The target was a Nocardia protein containing an antitoxin Xre/MbcA/ParS-like toxin-binding domain. Its site spanned several strands, the neighbouring helices and nearby loops, and the binder was an antibody Fv. All structures and binding effects described here were computed, and none was measured.

Target: MKAFEYISASHGFQESLSIQPNREALWAKAFGVDSLDGMFDMTPVEKAIPLFDAAIRKFNSDPEELRPFLAADDPIGLRGNRGALVKLRKHMDLLGGTISGAVDEA

Starting binder: VH: EVQLVQSGAEVKKPGSSVKVSCKASGYIFIFSNISWVRQAPGQGLEWMGEISILFDDPYYAQKFQGRVTITADESTSTAYMELSSLRSEDTAVYYCARRLGRRRRADYWGQGTLVTVSS VL: NFMLTQPHSVSESPGKTVTISCTRSSGSINSKLLQWYQQRPGSAPTTVIYRGSNRPSGVPDRFSGSIDSSSNSASLTISGLKTEDEADYYCQSFDIRIYITVFGGGTKLTVL

Predicted complex (target, then binder):
């Protein structure tokens, strides 16, 4: 299981954002990377947000490009995965700080 | 500080449903899963299921598949567990619990909600 | 689809040391996915060990956790036993393949 590590600017909250193994390929394709591993390294939210916005936009503009990477057993589909990206982007924008990862969790 | 505050005790008749709430505070709600665990009188802890708030995605123990529904409301930072077709053996204390990330806080538990199923 | 087996009860005198075992039935035990909970009568469980050996803030250092790969088991060790340690103790792990949580059957610790 992979995780992004997030540290907020205002309060220094440090949280792990876990991503199930069967969703890694879809998220990597949406971000336009071969792997989520080490995609961010203490990256300021200001620099990460445009990458999240591009990934989110791809779900609307190119859903058929993403669909082959959606696991057959994923109960939330493309819409649910897009929703998770939107939630992360919104919280990072509100709280500021840095994001790192992905890294292997446990 | 992290807190999970659950709804009050309930007395139910066989065949009915119960919905227990778990209000979270002291952290950013999407950053942890909420698990539901019950304990019948004199018995051990029994995992019922859990929800990923980030993905809005529940997972259920096979025993409860089809009878349990776990949901969350981000606007109120509240998770819910609904158990249907209640029987006397469903009499238990129902707990919600937060699973912490690898480097920080241990799991936090709600205070428990007694659900009594009697005729 | 593994089980975690604990002794039903253990007892020991104040000031002594007790060890509670937790044996995994299939697949290798993984310290990074192993927790210990304490539950006093009438109270919610609280975490005393997470990720095999880590103590949350406020848990005394006389509580320790360890793994024995050869017996495929975890142990909770409580030294310098106090009467307040009398409680039920549960080990817990995850099956990461199918995203389920598994609890041990629980161990009643009596301090006499």
């Amino acid at each position: 299981m992979k995780a992004f590590e997030y540290i907020s600017a205002s309060h220094g909250f440090q949280e792990s954002l876990s991503i199930q193994p069967n969703r890694e390929a879809l998220w990597a394709k949406a971000f336009g990377v071969d792997s989520l591993d080490g995609m961010f390294d203490m990256t300021p939210v200001e620099k990460a947000i445009p990458l999240f916005d591009a990934a989110i936009r791809k779900f609307n503009s190119d859903p058929e490009e993403l669909r082959p990477f959606l696991a057959a057993d994923d109960p939330i589909g493309l819409r649910g995965n897009r929703g998770a990206l939107v939630k992360l982007r919104k919280h990072m924008d509100l709280l500021g700080g840095t994001i790192s990862g992905a890294v292997d969790e446990a | 500080e992290v807190q999970l505050v659950q709804s009050g005790a309930e007395v139910k008749k066989p065949g009915s449903s119960v919905k227990v709430s778990c209000k979270a505070s002291g952290y950013i709600f999407i950053f942890s899963n909420i698990s539901w665990v019950r304990q019948a009188p004199g018995q051990g802890l029994e995992w019922m299921g859990e929800i990923s708030i980030l993905f809005d995605d529940p997972y259920y123990a096979q025993k409860f598949q089809g009878r349990v529904t776990i949901t969350a409301d981000e606007s109120t930072s509240t998770a819910y567990m609904e158990l249907s077709s209640l029987r006397s053996e469903d009499t238990a204390v129902y707990y919600c619990a937060r699973r912490l990330g690898r480097r920080r806080r241990a799991d936090y538990w709600g205070q428990g909600t007694l659900v009594t199923v009697s005729s | 689809n593994f089980m975690l087996t604990q002794p039903h009860s253990v007892s020991e005198s104040p000031g002594k040391t007790v060890t509670i075992s937790c044996t995994r039935s299939s697949g290798s035990i993984n310290s990074k996915l192993l927790q210990w909970y304490q539950q006093r009568p009438g109270s919610a469980p609280t975490t005393v060990i997470y990720r095999g050996s880590n103590r949350p803030s406020g848990v005394p250092d006389r509580f320790s956790g360890s793994i024995d790969s050869s017996s495929n088991s975890a142990s909770l060790t409580i030294s310098g036993l106090k009467t307040e340690d009398e409680a039920d103790y549960y080990c817990q792990s995850f099956d990461i393949r199918i995203y389920i949580t598994v609890f041990g059957g629980g161990t009643k610790l009596t301090v006499l």

Numbering is sequential along each chain. Binder residues carry VH or VL, and residues without a prefix belong to the target. At the start, CDR-H1 lay across strand residues Y6, E15 and L17 and helical residues K87, L88, H91 and L95. CDR-H2 covered the patch around R23, W27, I76 and A84, while VL reached M1, Q20, P21 and A106.

## Mutant 1

VH D57→V replaced a CDR-H2 aspartate that formed a salt bridge with R23 and touched I76. The predicted verdict was reduced binding. The valine rested against P75 and VH R102 reached E105, but VH I53 lost its backbone hydrogen bond to K87. In this parent, the new packing probably did not repay the lost polar contacts.

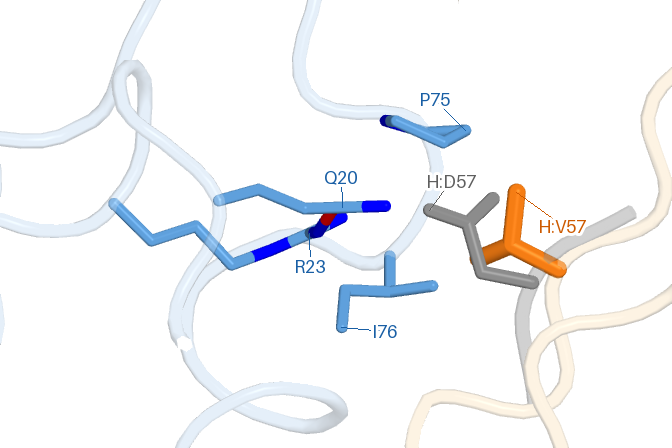
VH D57→V near R23, P75 and I76, with the old side chain gray, the new one orange and target residues blue. Only one of the repeated predictions is pictured each time, with dashes for its possible hydrogen bonds; the text follows the consensus of the predictions, so the two can differ.

## Mutant 2

VH R102→Y + VL R97→Y changed arginines in CDR-H3 and CDR-L3 that had no lasting target contact. With both in the binder, predicted affinity rose sharply, and this became the parent. VH Y102 lay against M1, S18 and E105, while VL Y97 took over P21 from VL Y99. The rings likely added useful packing surface, though neither mutation was tested alone.

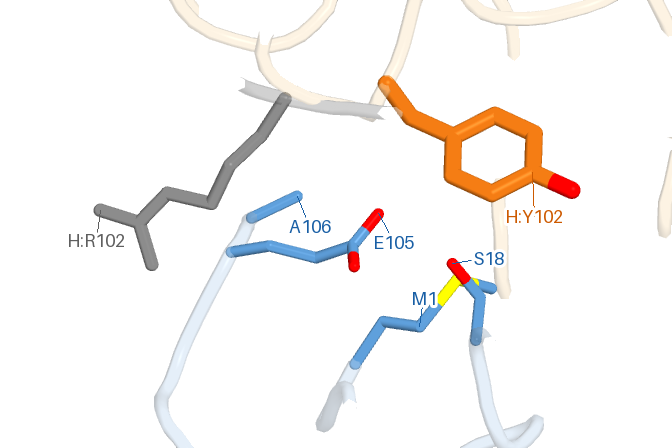
VH R102→Y near M1, S18 and E105, with the old binder laid onto the new pose.

## Mutant 3

VL I96→V shortened a CDR-L3 residue that touched M1. Once it was made, the modelled grip was looser than the parent's. The valine only grazed M1 and P21, although VH Y102 gained V103. Losing a methyl group probably left it too short in this pose.

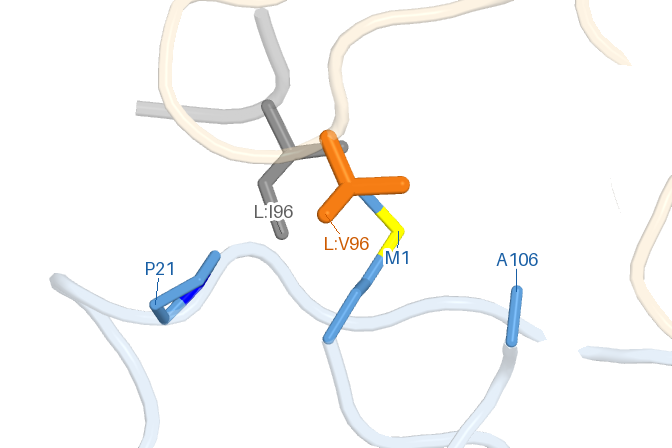
VL I96→V beside M1, P21 and A106.

## Mutant 4

VH I30→F + VH F31→R + VH Y59→K altered CDR-H1 and CDR-H2. VH I30 had touched K87 and H91, VH F31 had sat among Y6, E15, L17 and L88, and VH Y59 had hydrogen-bonded to Q20. The computed verdict was greatly reduced binding. No reliable pose emerged. A charge in the largely hydrophobic pocket of VH F31 was a plausible cause, but the other mutations may have contributed.

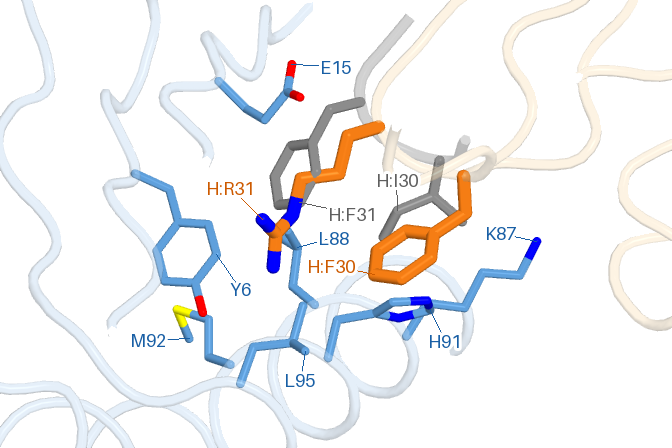
VH I30→F + VH F31→R laid onto the parent's pose, near Y6, E15, K87, L88 and H91.

## Mutant 5

VH R105→K changed a CDR-H3 arginine that leaned on Q14 and hydrogen-bonded to its backbone. With lysine in place, predicted affinity held, and the parent was kept. The hydrogen bond survived without the packing, suggesting that either long, basic side chain could serve.

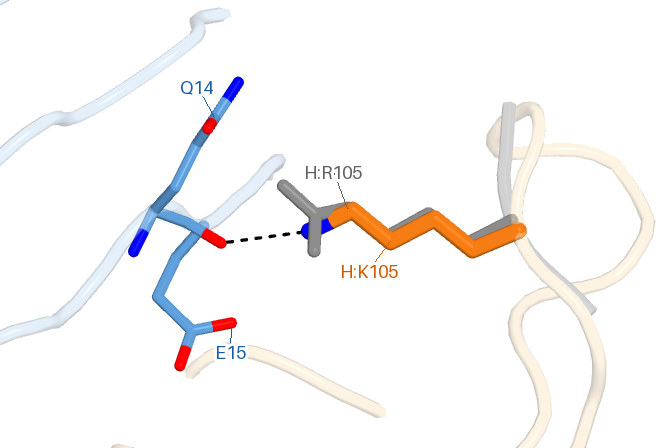
VH R105→K beside Q14 and E15.

## Mutant 6

VH D57→V + VL Y99→S replaced the salt-bridge partner of R23 and a CDR-L3 ring resting on Q20. Once both were made, the binder was predicted to grip far more loosely than the parent. Its placement was uncertain, but giving up two supports on the same stretch of target may have been too costly.

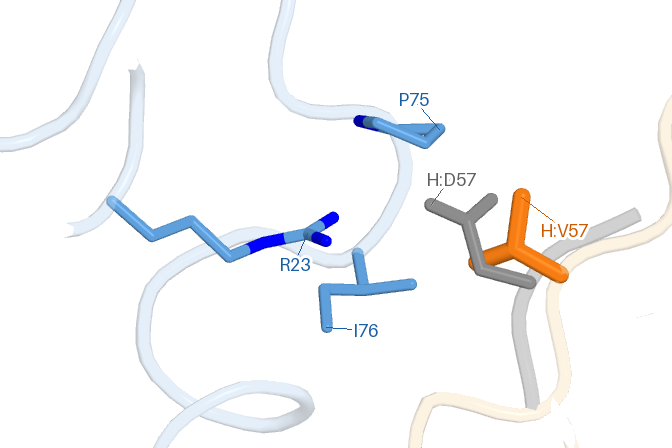
VH D57→V with R23, P75 and I76.

## Mutant 7

VH R104→L + VH A106→G + VL I98→T changed CDR-H3 and CDR-L3 residues that had no stable contact with the target. The predicted verdict was improved binding, and all three were carried forward. The new residues made no stable contact either, but VH Y102 gained a backbone hydrogen bond to S16, and VH R103 packed against E5 and formed a salt bridge with it. The benefit was probably indirect, through the shape of CDR-H3.

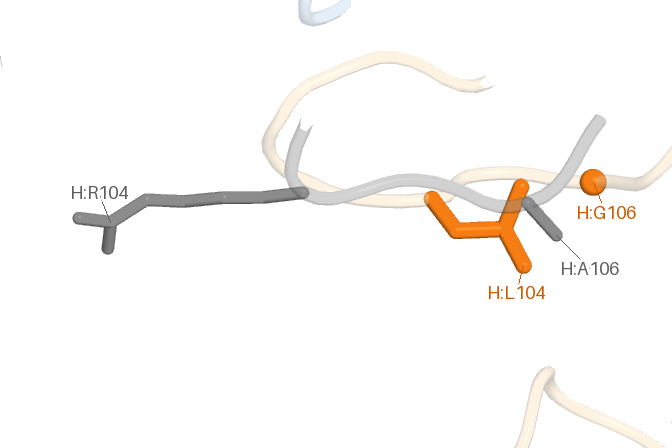
VH R104→L + VH A106→G, with the old binder laid onto the new pose and no target residue close enough to draw.

## Mutant 8

VH F31→K replaced only the ring seated among Y6, E15, L17 and L88. When it went into the binder, predicted affinity fell steeply. The complex could not be modelled with confidence. A flexible, charged side chain likely could not stand in for phenylalanine against two leucines and a tyrosine.

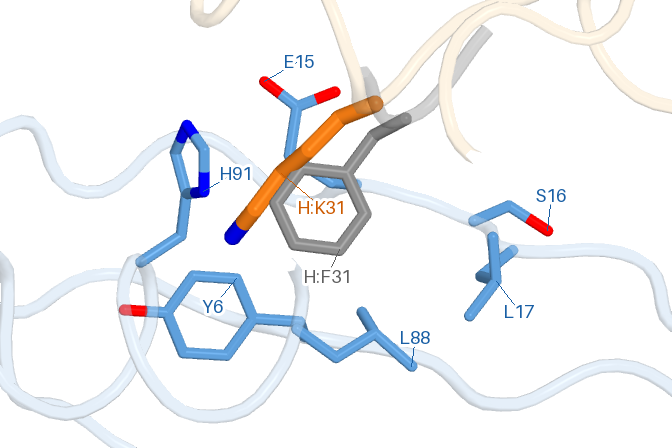
VH F31→K laid onto the parent's pose, among Y6, E15, L17 and L88.

## Mutant 9

VH F55→V shrank a CDR-H2 residue that contacted I19, Q20, R23, W27, I76 and A84. Once it was made, the expected grip was far looser than the parent's. The valine kept only I76. VH F31 also lost L17, VH I53 its hydrogen bond to K87, and VL I96 its contact with A106. The ring's bulk seemed to fill this pocket and help seat the wider interface.

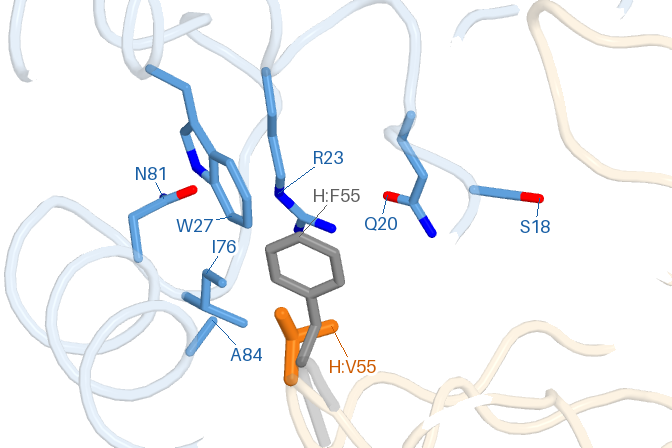
VH F55→V among Q20, R23, W27, I76 and A84.

## Mutant 10

VH I28→L + VH Y102→R + VL I96→Y involved three loops. In CDR-H1, VH I28 had touched Y6, E15 and L95. VH Y102 had contacted S16, V103 and E105, and VL I96 had touched M1 and A106. The modelled verdict was much weaker binding.

VH L28 kept the old contacts and added F13. VH R102 traded the S16 hydrogen bond for an E5 salt bridge and a bond to the D104 backbone. VL Y96 hydrogen-bonded to the M1 backbone but lost the packing, and CDR-H2 lost contacts with Q20 and L88. The bulky tyrosine may have shifted the binder, though its effect was not isolated.

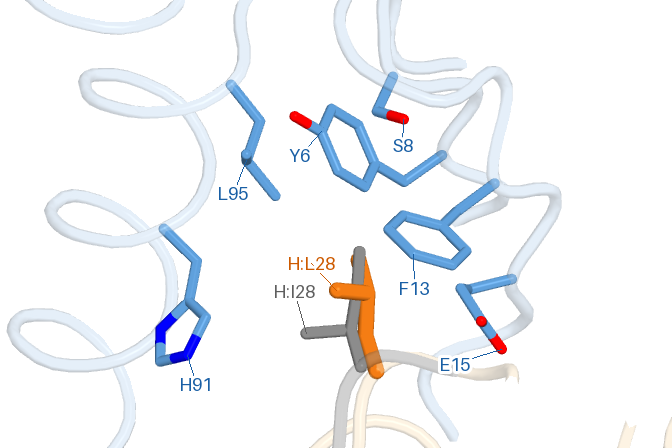
VH I28→L near Y6, F13, E15 and L95.

## Mutant 11

VL K32→N changed a CDR-L1 lysine lying against A106. With asparagine in the binder, computed affinity dropped sharply. The new residue made no lasting contact, VL I96 lost A106, and the hydrogen bonds from VL R51 to E105 and VH Y102 to S16 disappeared, although VL Y99 gained one to N22. Lysine's reach and positive charge probably suited this acidic end of the target.

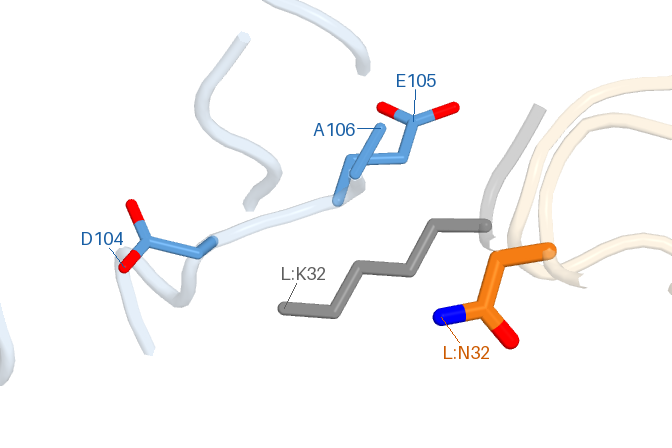
VL K32→N beside D104, E105 and A106.

## Mutant 12

VH D57→V again removed the aspartate contacting R23 and I76, now in a parent carrying the mutations of mutants 2 and 7. Once it was made, the binder was predicted to grip more tightly, and it became the parent. The valine touched P75 as in mutant 1, but this time VL Y97 gained a backbone hydrogen bond to Q20 while VH F55 left that residue. The altered CDR3 loops may have allowed an adjustment that made the trade worthwhile.

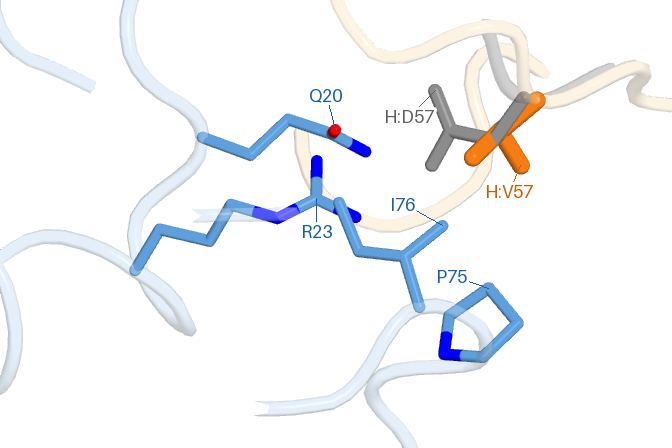
VH D57→V near Q20, R23, P75 and I76.

## Mutant 13

VH L104→T + VL F94→L + VL Y97→N changed one non-contacting residue and two CDR-L3 rings. VL F94 had touched M1, and VL Y97 had covered P21 and hydrogen-bonded to Q20. The predicted verdict was weaker binding. VH T104 and VL L94 made no stable contact, and VL N97 only brushed Q20 and P21. Lost aromatic packing was the likeliest explanation.

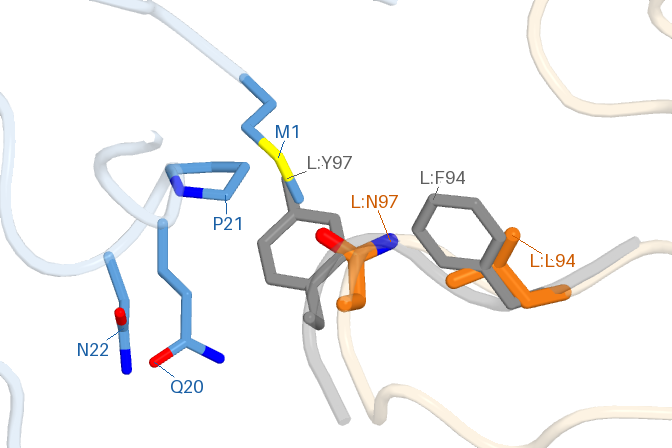
VL F94→L + VL Y97→N near M1, Q20 and P21.

## Mutant 14

VH I30→L + VL Y99→F made conservative changes to residues touching K87 and H91, and Q20, respectively. With both in the binder, expected affinity stayed about level, and the parent was retained. Both kept their partners, though VH L54 lost its backbone hydrogen bond to K87. Similar shapes apparently sufficed, without the tyrosine hydroxyl.

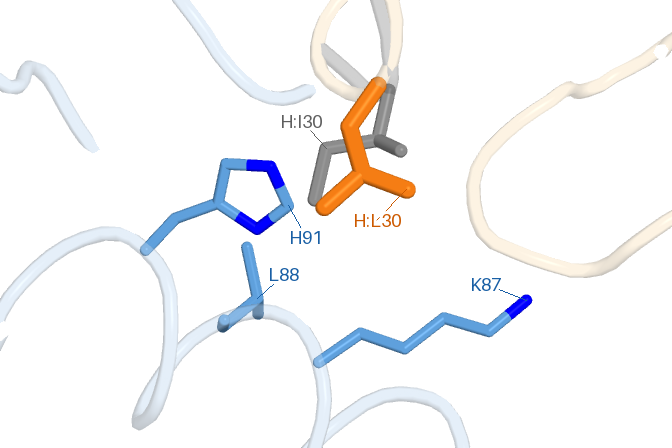
VH I30→L beside K87, L88 and H91.

## Mutant 15

VH G101→K + VL F94→L + VL I96→V replaced a CDR-H3 glycine that skimmed S16 and E105, the ring on M1, and an isoleucine on M1 and P21. Once they were made, the computed grip was looser than the parent's. VL V96 kept both partners, but VL L94 lost M1, VH K101 only grazed E105, and VH Y102 lost its S16 hydrogen bond. Poorer packing on M1, a less pliable CDR-H3 or both could have been responsible.

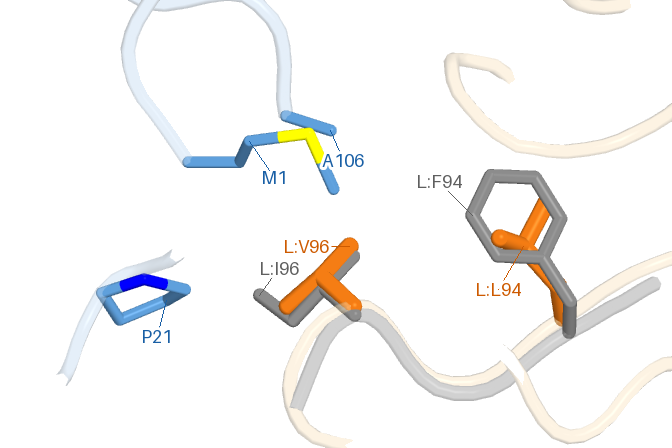
VL F94→L + VL I96→V near M1, P21 and A106.

## Mutant 16

VH F31→H + VL F94→N + VL Y97→I replaced the ring among Y6, E15, L17 and L88, the ring on M1, and the tyrosine at Q20 and P21. The predicted verdict was greatly reduced binding. There was no dependable pose to explain it. Histidine may have been too polar for the pocket, with the loss of two CDR-L3 rings adding to the cost.

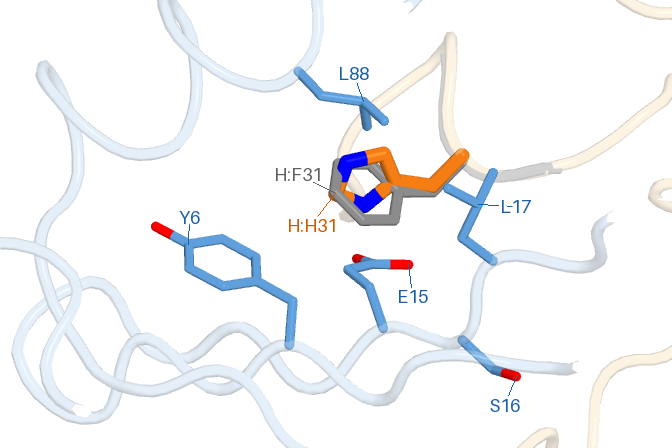
VH F31→H laid onto the parent's pose, among Y6, E15, L17 and L88.

## Mutant 17

VH Y102→R + VL I96→V changed a tyrosine that touched A3, V103 and E105, with backbone hydrogen bonds to S16 and E105, and the isoleucine on M1 and P21. When both went in, predicted affinity held, and the parent stayed. The arginine kept V103 and E105, formed a salt bridge with E5 and bonded to the D104 backbone, plausibly offsetting the loss of A3 and S16. Unlike in mutant 3, the valine packed against both M1 and P21.

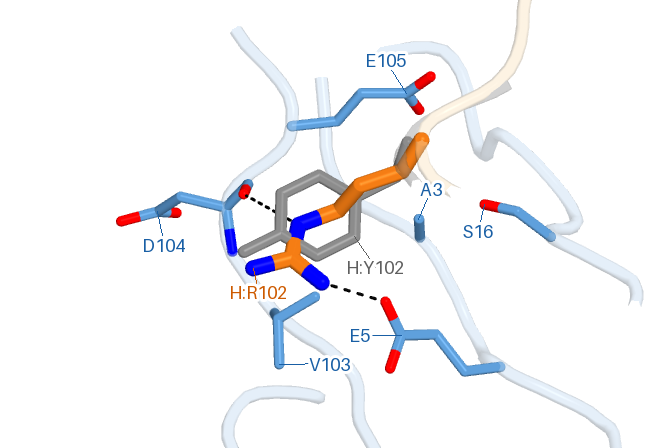
VH Y102→R near A3, E5, S16, V103, D104 and E105.

## What the target favored

The best design was mutant 12, predicted to bind far better than the start. It carried VH D57→V + VH R102→Y + VH R104→L + VH A106→G + VL R97→Y + VL I98→T.

Final binder: VH: EVQLVQSGAEVKKPGSSVKVSCKASGYIFIFSNISWVRQAPGQGLEWMGEISILFDVPYYAQKFQGRVTITADESTSTAYMELSSLRSEDTAVYYCARRLGYRLRGDYWGQGTLVTVSS VL: NFMLTQPHSVSESPGKTVTISCTRSSGSINSKLLQWYQQRPGSAPTTVIYRGSNRPSGVPDRFSGSIDSSSNSASLTISGLKTEDEADYYCQSFDIYTYITVFGGGTKLTVL

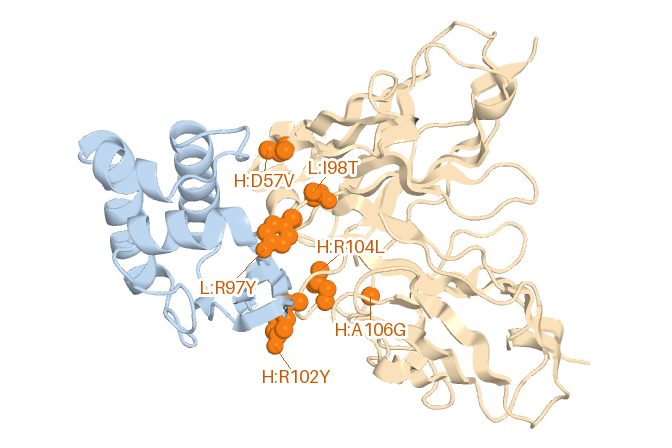
The whole final complex, with the target pale blue, the binder pale orange and side chains that differ from the start as orange spheres.

The predictions most clearly favored three anchors: a nonpolar ring at VH 31 against Y6, L17 and L88, a large ring at VH 55 against R23, W27, I76 and A84, and lysine at VL 32 beside A106. Combined mutations suggested value in rings at VL 94 and VL 97, covering M1 and P21, and in a CDR-H3 shaped to reach E5 and the strand backbones.

Other preferences depended on context. Valine at VH 57 helped only after both CDR3 loops had changed in mutants 2 and 7, isoleucine was the safer choice at VL 96, and VH 102 could take tyrosine or arginine in the final parent. Conservative swaps were tolerated at VH 30, VH 105 and VL 99. The predictions disfavored positive charge at VH 31, a small residue at VH 55, a short neutral one at VL 32, and combinations that stripped rings from CDR-L3.